Reshaping an antibody against a bacterial transmembrane protein

A glutamate projects from one helix of the target, a bacterial transmembrane protein, toward the antibody's second heavy-chain loop. Around it lies a largely polar site made of helices and a connecting loop. The structures described here are models, and every effect on binding comes from a computed interface score rather than an experiment.

The target sequence, which may cover only one domain, is: MTLSRAQKIGVVFFALSLPCAYLSANWRHEANLLEITEQFKLEQSLHLSTDKLLSNCERNAQKENTPYGANHQICDEGLQEHDLTARLMDALETEKERNNTRWYRNFFLSVLIFNLLGLAVQQWLNFTKRNDT

The starting antibody Fv is: VH: EVQLVESGGGLVQPGGSLRLSCAASGFTLSYHPMNWVRQAPGKGLEWVSYISAVEGITYYADSVKGRFTISRDNAKNSLYLQMNSLRAEDTAVYYCARLYMLSRPPPDDDYEHYWGQGTLVTVSS VL: DIVMTQSPLSLPVTPGEPASISCRSSQSLLYSNGYNGLDWYLQKPGQSPQLLIYLASNRASGVPDRFSGSGSGTDFTLKISRVEAEDVGVYYCMQKYGLPTFGQGTRLEIK

Structure prediction before any mutation:
Amino acid sequence: MTLSRAQKIGVVFFALSLPCAYLSANWRHEANLLEITEQFKLEQSLHLSTDKLLSNCERNAQKENTPYGANHQICDEGLQEHDLTARLMDALETEKERNNTRWYRNFFLSVLIFNLLGLAVQQWLNFTKRNDT
Amino acid sequence: EVQLVESGGGLVQPGGSLRLSCAASGFTLSYHPMNWVRQAPGKGLEWVSYISAVEGITYYADSVKGRFTISRDNAKNSLYLQMNSLRAEDTAVYYCARLYMLSRPPPDDDYEHYWGQGTLVTVSS
Amino acid sequence: DIVMTQSPLSLPVTPGEPASISCRSSQSLLYSNGYNGLDWYLQKPGQSPQLLIYLASNRASGVPDRFSGSGSGTDFTLKISRVEAEDVGVYYCMQKYGLPTFGQGTRLEIK
């Protein structure tokens, strides 16, 4: 046999770390993607609900030959909500891209953690073997 | 990163026409009111034109009304200024700008405003 | 159109000393919600304008605490508590109560 018991344990932990890390990274990616998508749908529905209000406000402002209604509080609130939801939708698209990049971080971190556990098991077994002798 | 990049400036004779373009990246241009602001050489800022977010309703400074047309192309995420019947007093650097136009602070304290680098328009014979 | 009048138009300042720029509008900029439709911009040499103060008194993100805005209605003031070399440029007030208009600008220079 060309490998020690400790070397065999290290090989097993490394071999298992790859498929486990892959499944873990995929699961985290899909869970985050689902949350991002649900948040985007919510913001999109809020954004669309303000479109009609703002459309009416913009047409009324045009009739009065003023920009957005400085003395029309509901129009100003509608424009603020429209702007906020727009910025949140843009931020969620950015987060979707970050989630794709984060997959690699999660994969390699999982591999690292799994192999650190393997090293801890090796040290524990070496400690117990020395005490038996 | 948010960027506004103007182009289309140059030298033109009085009575001529130019079309300025402003390419937006890092945000969706059609969600926001947009402005053109100009600055004559050695002079201050002068607001030129404004287009509203939803209906695309346009407003113009009296000095350019009837001669300039603001428009946008949402598919290209771009803003335009068509300048006709140009005069010597239209000589300026033209900025594309997303200005903070709300009447109250944003609820998340995260306002946004952006200016392009400007494009020079020179009107001389 | 709402006319914005700035003073002074030229402001030489010794570094470390305070500076004050005034802006007056031809009509009230006070919205019904209690805020004023007045913003302050700084244009540093060779750069595009950048927002300093919005709605008369709110500092924009990344603007140092030494900048403050005050005023309501028709009279507004931008104060710099201690001028630094990086503050050199032209300061503009802009109203957004109606169709936007800018003041003439105040050129701040180091003595």

Numbering is sequential along each chain. Antibody residues are marked heavy or light; all others belong to the target. Each trial is compared with the reference, the best design so far.

What happens with Y to R at heavy position 59? This CDR-H2 tyrosine lies against target T66 and P67 and hydrogen-bonds to the T66 backbone. The modelled interface deteriorates sharply. The variant has no reliable pose, so its contacts are unknown, but in this setting a flexible, charged chain may be a poor replacement for a ring resting on the target loop.

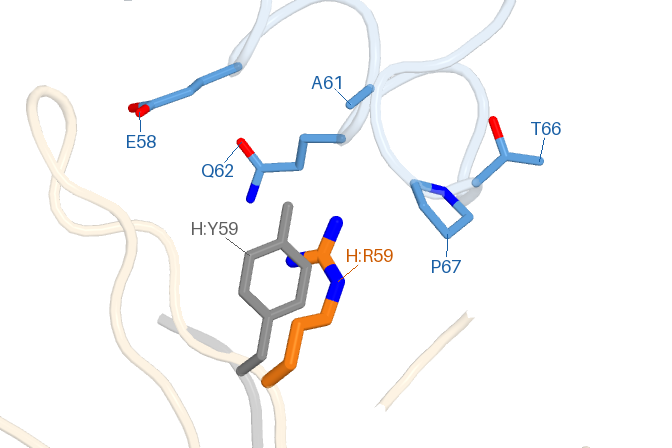
Heavy Y to R at position 59 near target E58, Q62, T66 and P67, with the old side chain gray, the new one orange and target residues blue. In every panel, a dashed line is a polar contact in that particular model; only those that persist from model to model count as bonds in the text.

How does the heavy chain respond to T to L at position 28, E to Y at 55 and R to D at 98? Heavy T28 hydrogen-bonds to target D90, heavy E55 contacts target S55 and E58 and forms a salt bridge with R59, and heavy R98 pairs with target D83. The predicted effect is strongly negative, and the pose is uncertain. All three substitutions remove polar pairings, and one could set an acid against target D83, but their shares cannot be separated.

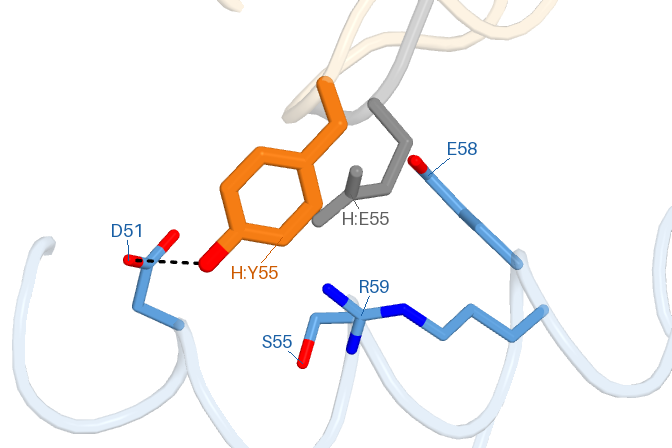
Heavy E to Y at position 55, with target D51, S55, E58 and R59.

What about S to T at heavy position 52, S to D at heavy 103 and P to G at heavy 105? The serines hydrogen-bond to target E58 and D76 respectively, and the proline's backbone bonds to target Q80. This variant is inferior by the score and cannot be placed confidently. The new aspartate might repel target D76, and glycine might loosen CDR-H3.

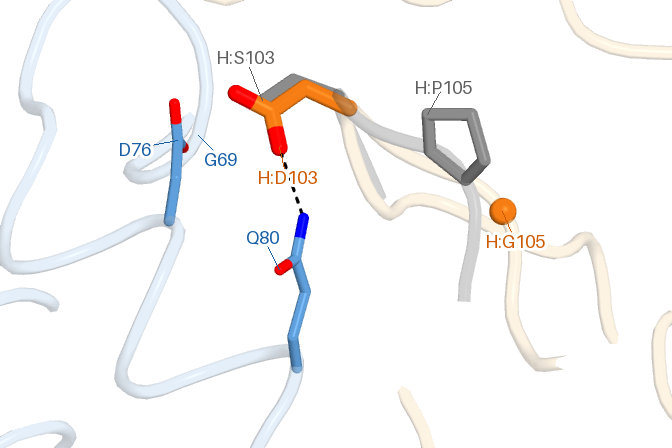
Heavy S to D at position 103 and P to G at 105, with target G69, D76 and Q80.

Does S to A at light position 32 matter? This CDR-L1 serine only grazes target N71. The score is essentially unchanged, and the starting design remains the reference. Alanine rests against target Q73, while heavy H32 trades its hydrogen bond from target D83 to D90 and heavy R98 loses its salt bridge. The serine's hydroxyl appears dispensable here.

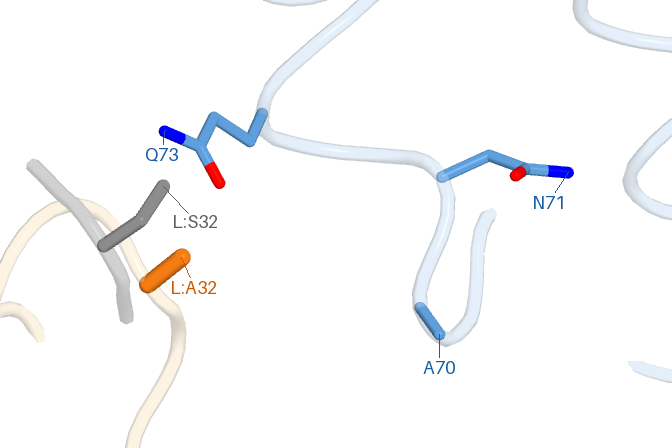
Light S to A at position 32, with target A70, N71 and Q73.

Next door, what does Y to F at light position 31 do? The tyrosine sits against target A70. The predicted effect is neutral, and the substitution is not kept. Phenylalanine contacts target H72 instead, suggesting that either ring serves at this edge of the site.

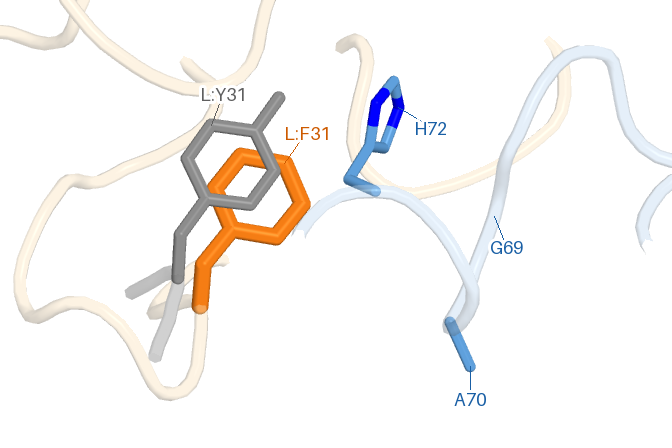
Light Y to F at position 31, with target G69, A70 and H72.

How do E to W at heavy position 55, Y to W at light 31 and L to F at light 99 fare together? Heavy E55 engages target S55, E58 and R59, light Y31 touches target A70, and light L99 brushes target P67. The modelled interface deteriorates severely, leaving no dependable pose. Crowding by larger rings is plausible, as is the cost of again giving up the salt bridge to target R59.

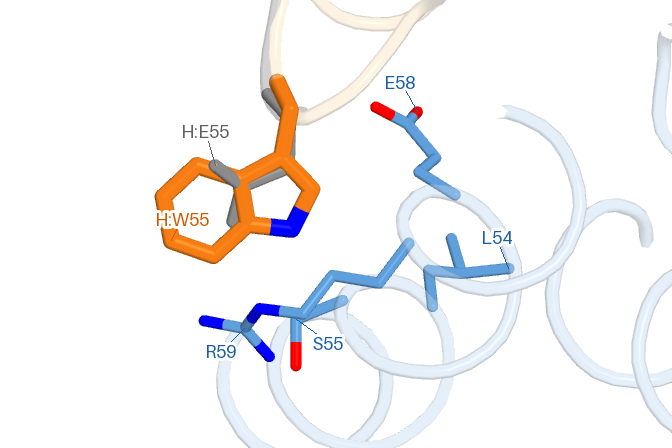
Heavy E to W at position 55, with target L54, S55, E58 and R59.

What follows from Y to E at heavy position 50, Y to K at heavy 59 and R to L at heavy 98? Heavy Y50 makes slight contact with target Y68, heavy Y59 lies on target T66 and P67, and heavy R98 pairs with target D83. The predicted effect is negative, and the variant's placement is unresolved. Losing both rings beside the target loop could be responsible, as could bringing an acid near target E58.

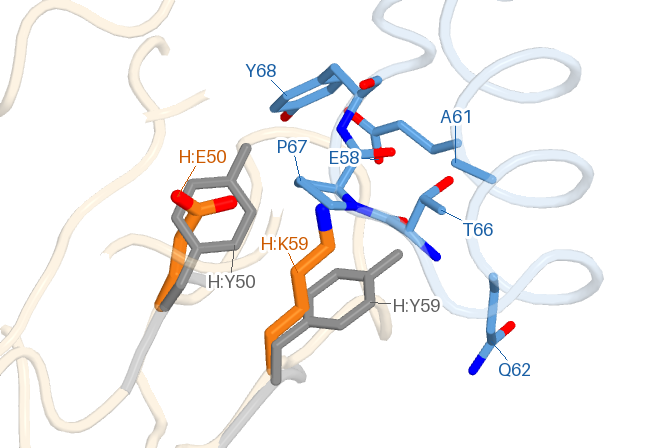
Heavy Y to K at position 59 and Y to E at 50, laid onto the earlier design's pose, with target E58, Q62, T66, P67 and Y68.

Where do V to N at heavy position 54, S to H at heavy 103 and N to R at light 33 lead? The valine nestles against target L54, S55 and H82, the serine hydrogen-bonds to target D76, and the asparagine just reaches that same aspartate. By the score the result is far inferior, with no trustworthy pose. Asparagine may suit the valine's partly hydrophobic niche poorly, or two larger residues may crowd target D76.

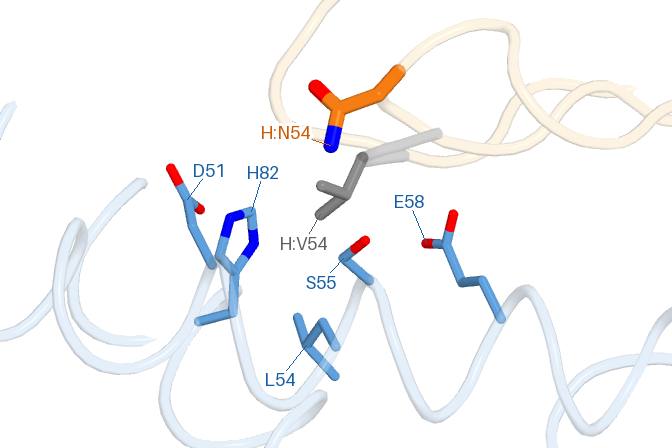
Heavy V to N at position 54, laid onto the earlier design's pose, with target D51, L54, S55, E58 and H82.

What comes of Y to N at heavy position 31 with H to Y at heavy 32? In CDR-H1, the tyrosine contacts target H47 and A86, and the histidine hydrogen-bonds to target D83. The modelled interface improves, and this variant becomes the reference. Heavy N31 keeps both neighbors and adds a hydrogen bond to target H47. Heavy Y32 lies along target A86, R87 and D90, bonding to D90 and to the backbone of the other two. Elsewhere, light N33 gains a bond to target D76, and heavy R98 loses both its bridge to target D83 and its closeness to the like-charged R87. A fuller fit along the helix probably helps, though the credit belongs to the pair.

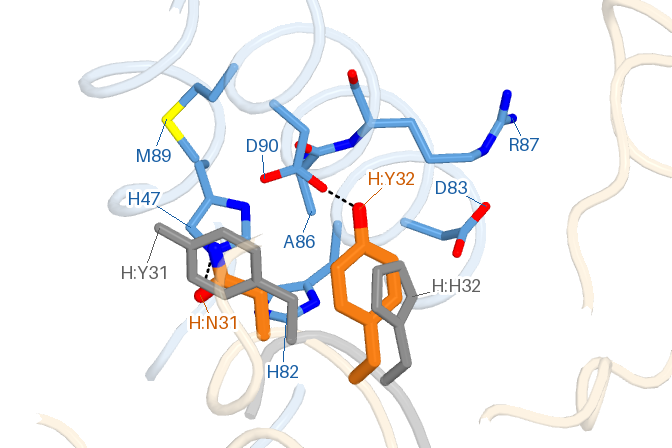
Heavy Y to N at position 31 and H to Y at 32, with target H47, D83, A86, R87 and D90.

Does I to L at heavy position 57 make a difference? Isoleucine rests on target E58, R59 and Q62. The score holds about level, so the reference stands. Leucine retains target E58 and Q62 but not R59, and heavy R104 loses a salt bridge to target D76. Either aliphatic shape seems able to cover the stems of these polar side chains.

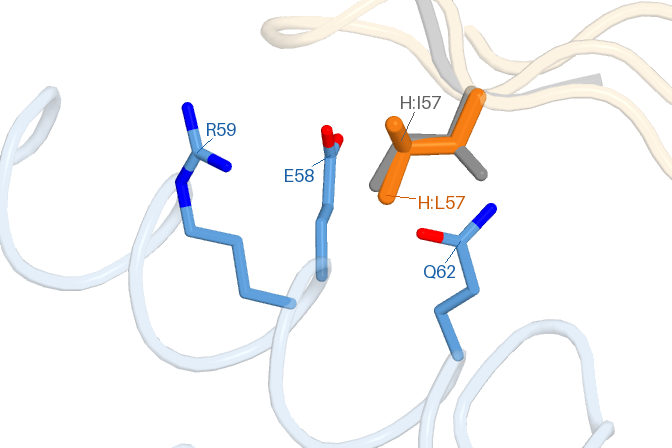
Heavy I to L at position 57, with target E58, R59 and Q62.

And S to T at heavy position 103? This CDR-H3 serine hydrogen-bonds to target D76. The predicted effect is positive, and the substitution is carried forward. Threonine makes the same bond, so the contacts do not explain the gain. Its methyl branch may steady the loop while preserving the small hydroxyl that aspartate and histidine lacked.

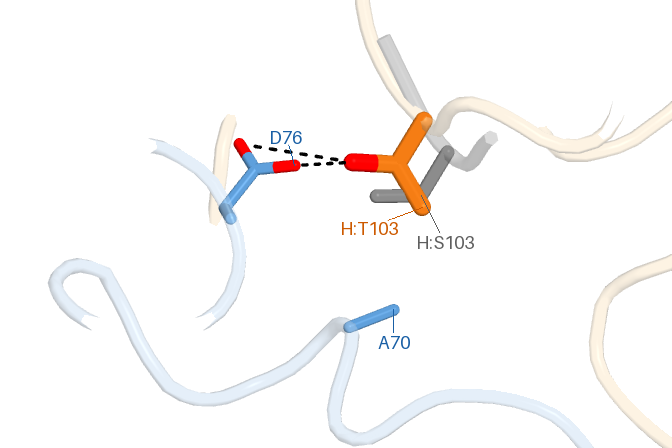
Heavy S to T at position 103, with target A70 and D76.

How does Y to R at heavy position 59 behave in this reference? The tyrosine now lies against target Q62, N65 and T66, bonding to the backbone of Q62 and T66. The modelled interface deteriorates, and tyrosine stays. Arginine touches target Q62 and hydrogen-bonds to N65, but makes no salt bridge. That probably fails to repay the lost ring and backbone bonds.

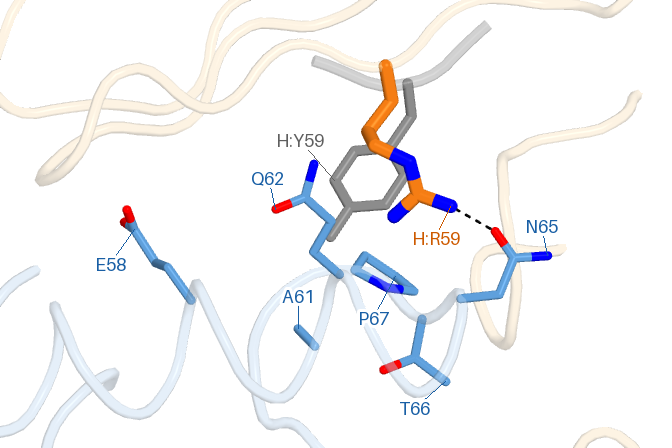
Heavy Y to R at position 59, with target E58, Q62, N65 and T66.

What if Y to R at heavy position 59 comes with S to T at heavy 52 and Y to S at heavy 100? Heavy Y59 has the contacts just described, heavy S52 hydrogen-bonds to target E58, and heavy Y100 has no persistent target contact. The combination is superior by the score and becomes the reference. Heavy R59 now forms a salt bridge with target E58 and touches Q62. Heavy T52 gives up the serine's bond and fits against target E58 and Y68, while heavy Y50 gains a hydrogen bond to E58. Heavy S100 still makes no lasting contact. Since arginine alone scores worse, its companions probably reshape the surroundings so that it can reach the glutamate, although neither is tested alone.

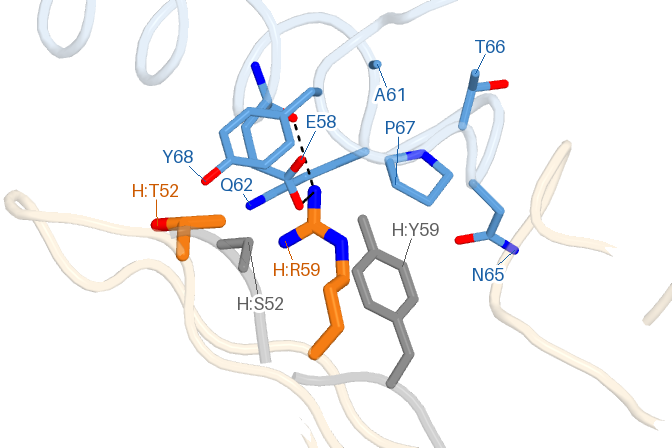
Heavy Y to R at position 59 and S to T at 52, with target E58, Q62 and Y68.

What is the effect of Y to F at heavy position 32 with Y to E at heavy 50? Heavy Y32 packs and hydrogen-bonds along target A86, R87 and D90, while heavy Y50 bonds to target E58 and rests on E58 and P67. The predicted effect is negative, and neither substitution is kept. Phenylalanine still touches target A86 and R87 but loses the hydrogen bonds, and glutamate merely skims target Y68. Both positions lose a bonding hydroxyl, so either may account for the decline.

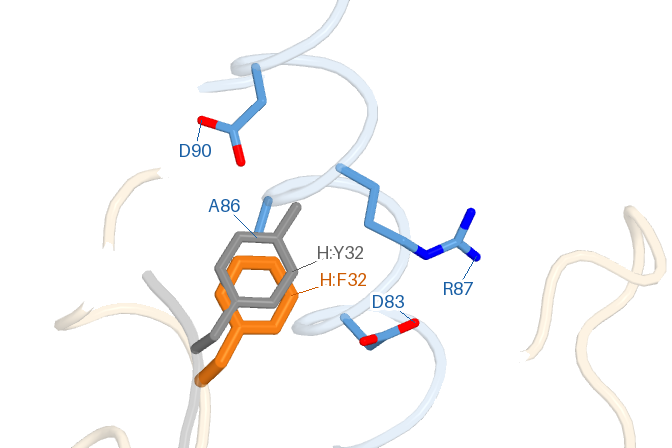
Heavy Y to F at position 32, with target D83, A86, R87 and D90.

The best design overall carries heavy N31, Y32, T52, R59, S100 and T103, with the light chain unchanged. It is far superior to the start by the score, and its interface is modelled with confidence.

Its sequence is: VH: EVQLVESGGGLVQPGGSLRLSCAASGFTLSNYPMNWVRQAPGKGLEWVSYITAVEGITRYADSVKGRFTISRDNAKNSLYLQMNSLRAEDTAVYYCARLSMLTRPPPDDDYEHYWGQGTLVTVSS VL: DIVMTQSPLSLPVTPGEPASISCRSSQSLLYSNGYNGLDWYLQKPGQSPQLLIYLASNRASGVPDRFSGSGSGTDFTLKISRVEAEDVGVYYCMQKYGLPTFGQGTRLEIK

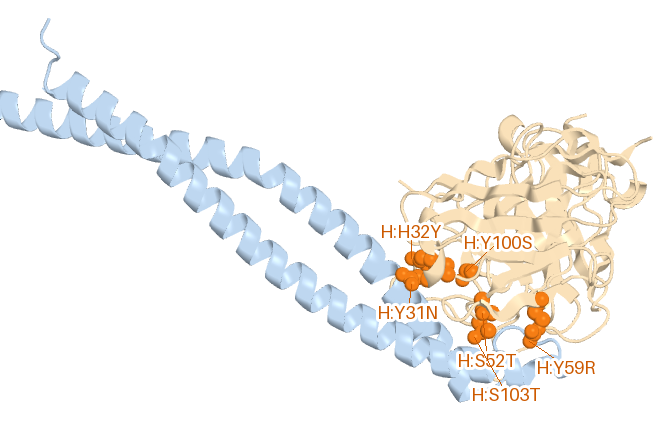
The final complex, with the target pale blue, the antibody pale orange and side chains that differ from the start as orange spheres.

For this target, the predictions favor a binder that surrounds target E58 with a tyrosine hydroxyl at heavy 50, threonine at heavy 52 and arginine at heavy 59. That arginine is favored only alongside heavy T52 and S100; on its own it is inferior to tyrosine. They also favor asparagine at heavy 31 facing target H47, paired with tyrosine at heavy 32 reaching target D90, and a small hydroxyl, preferably threonine, at heavy 103 for target D76. The best model retains aliphatic residues at heavy 54 and 57, glutamate at heavy 55 for target R59, and acids at heavy 108 and 110 for target R87. Light 31 and 32 tolerate conservative substitutions without predicted gain.

The predictions argue against acids at heavy 50 or 103, near the target's own carboxylates, and against large rings at heavy 55 or the loss of the hydroxyl at heavy 32. These cautions come from combined substitutions, so each is an inference.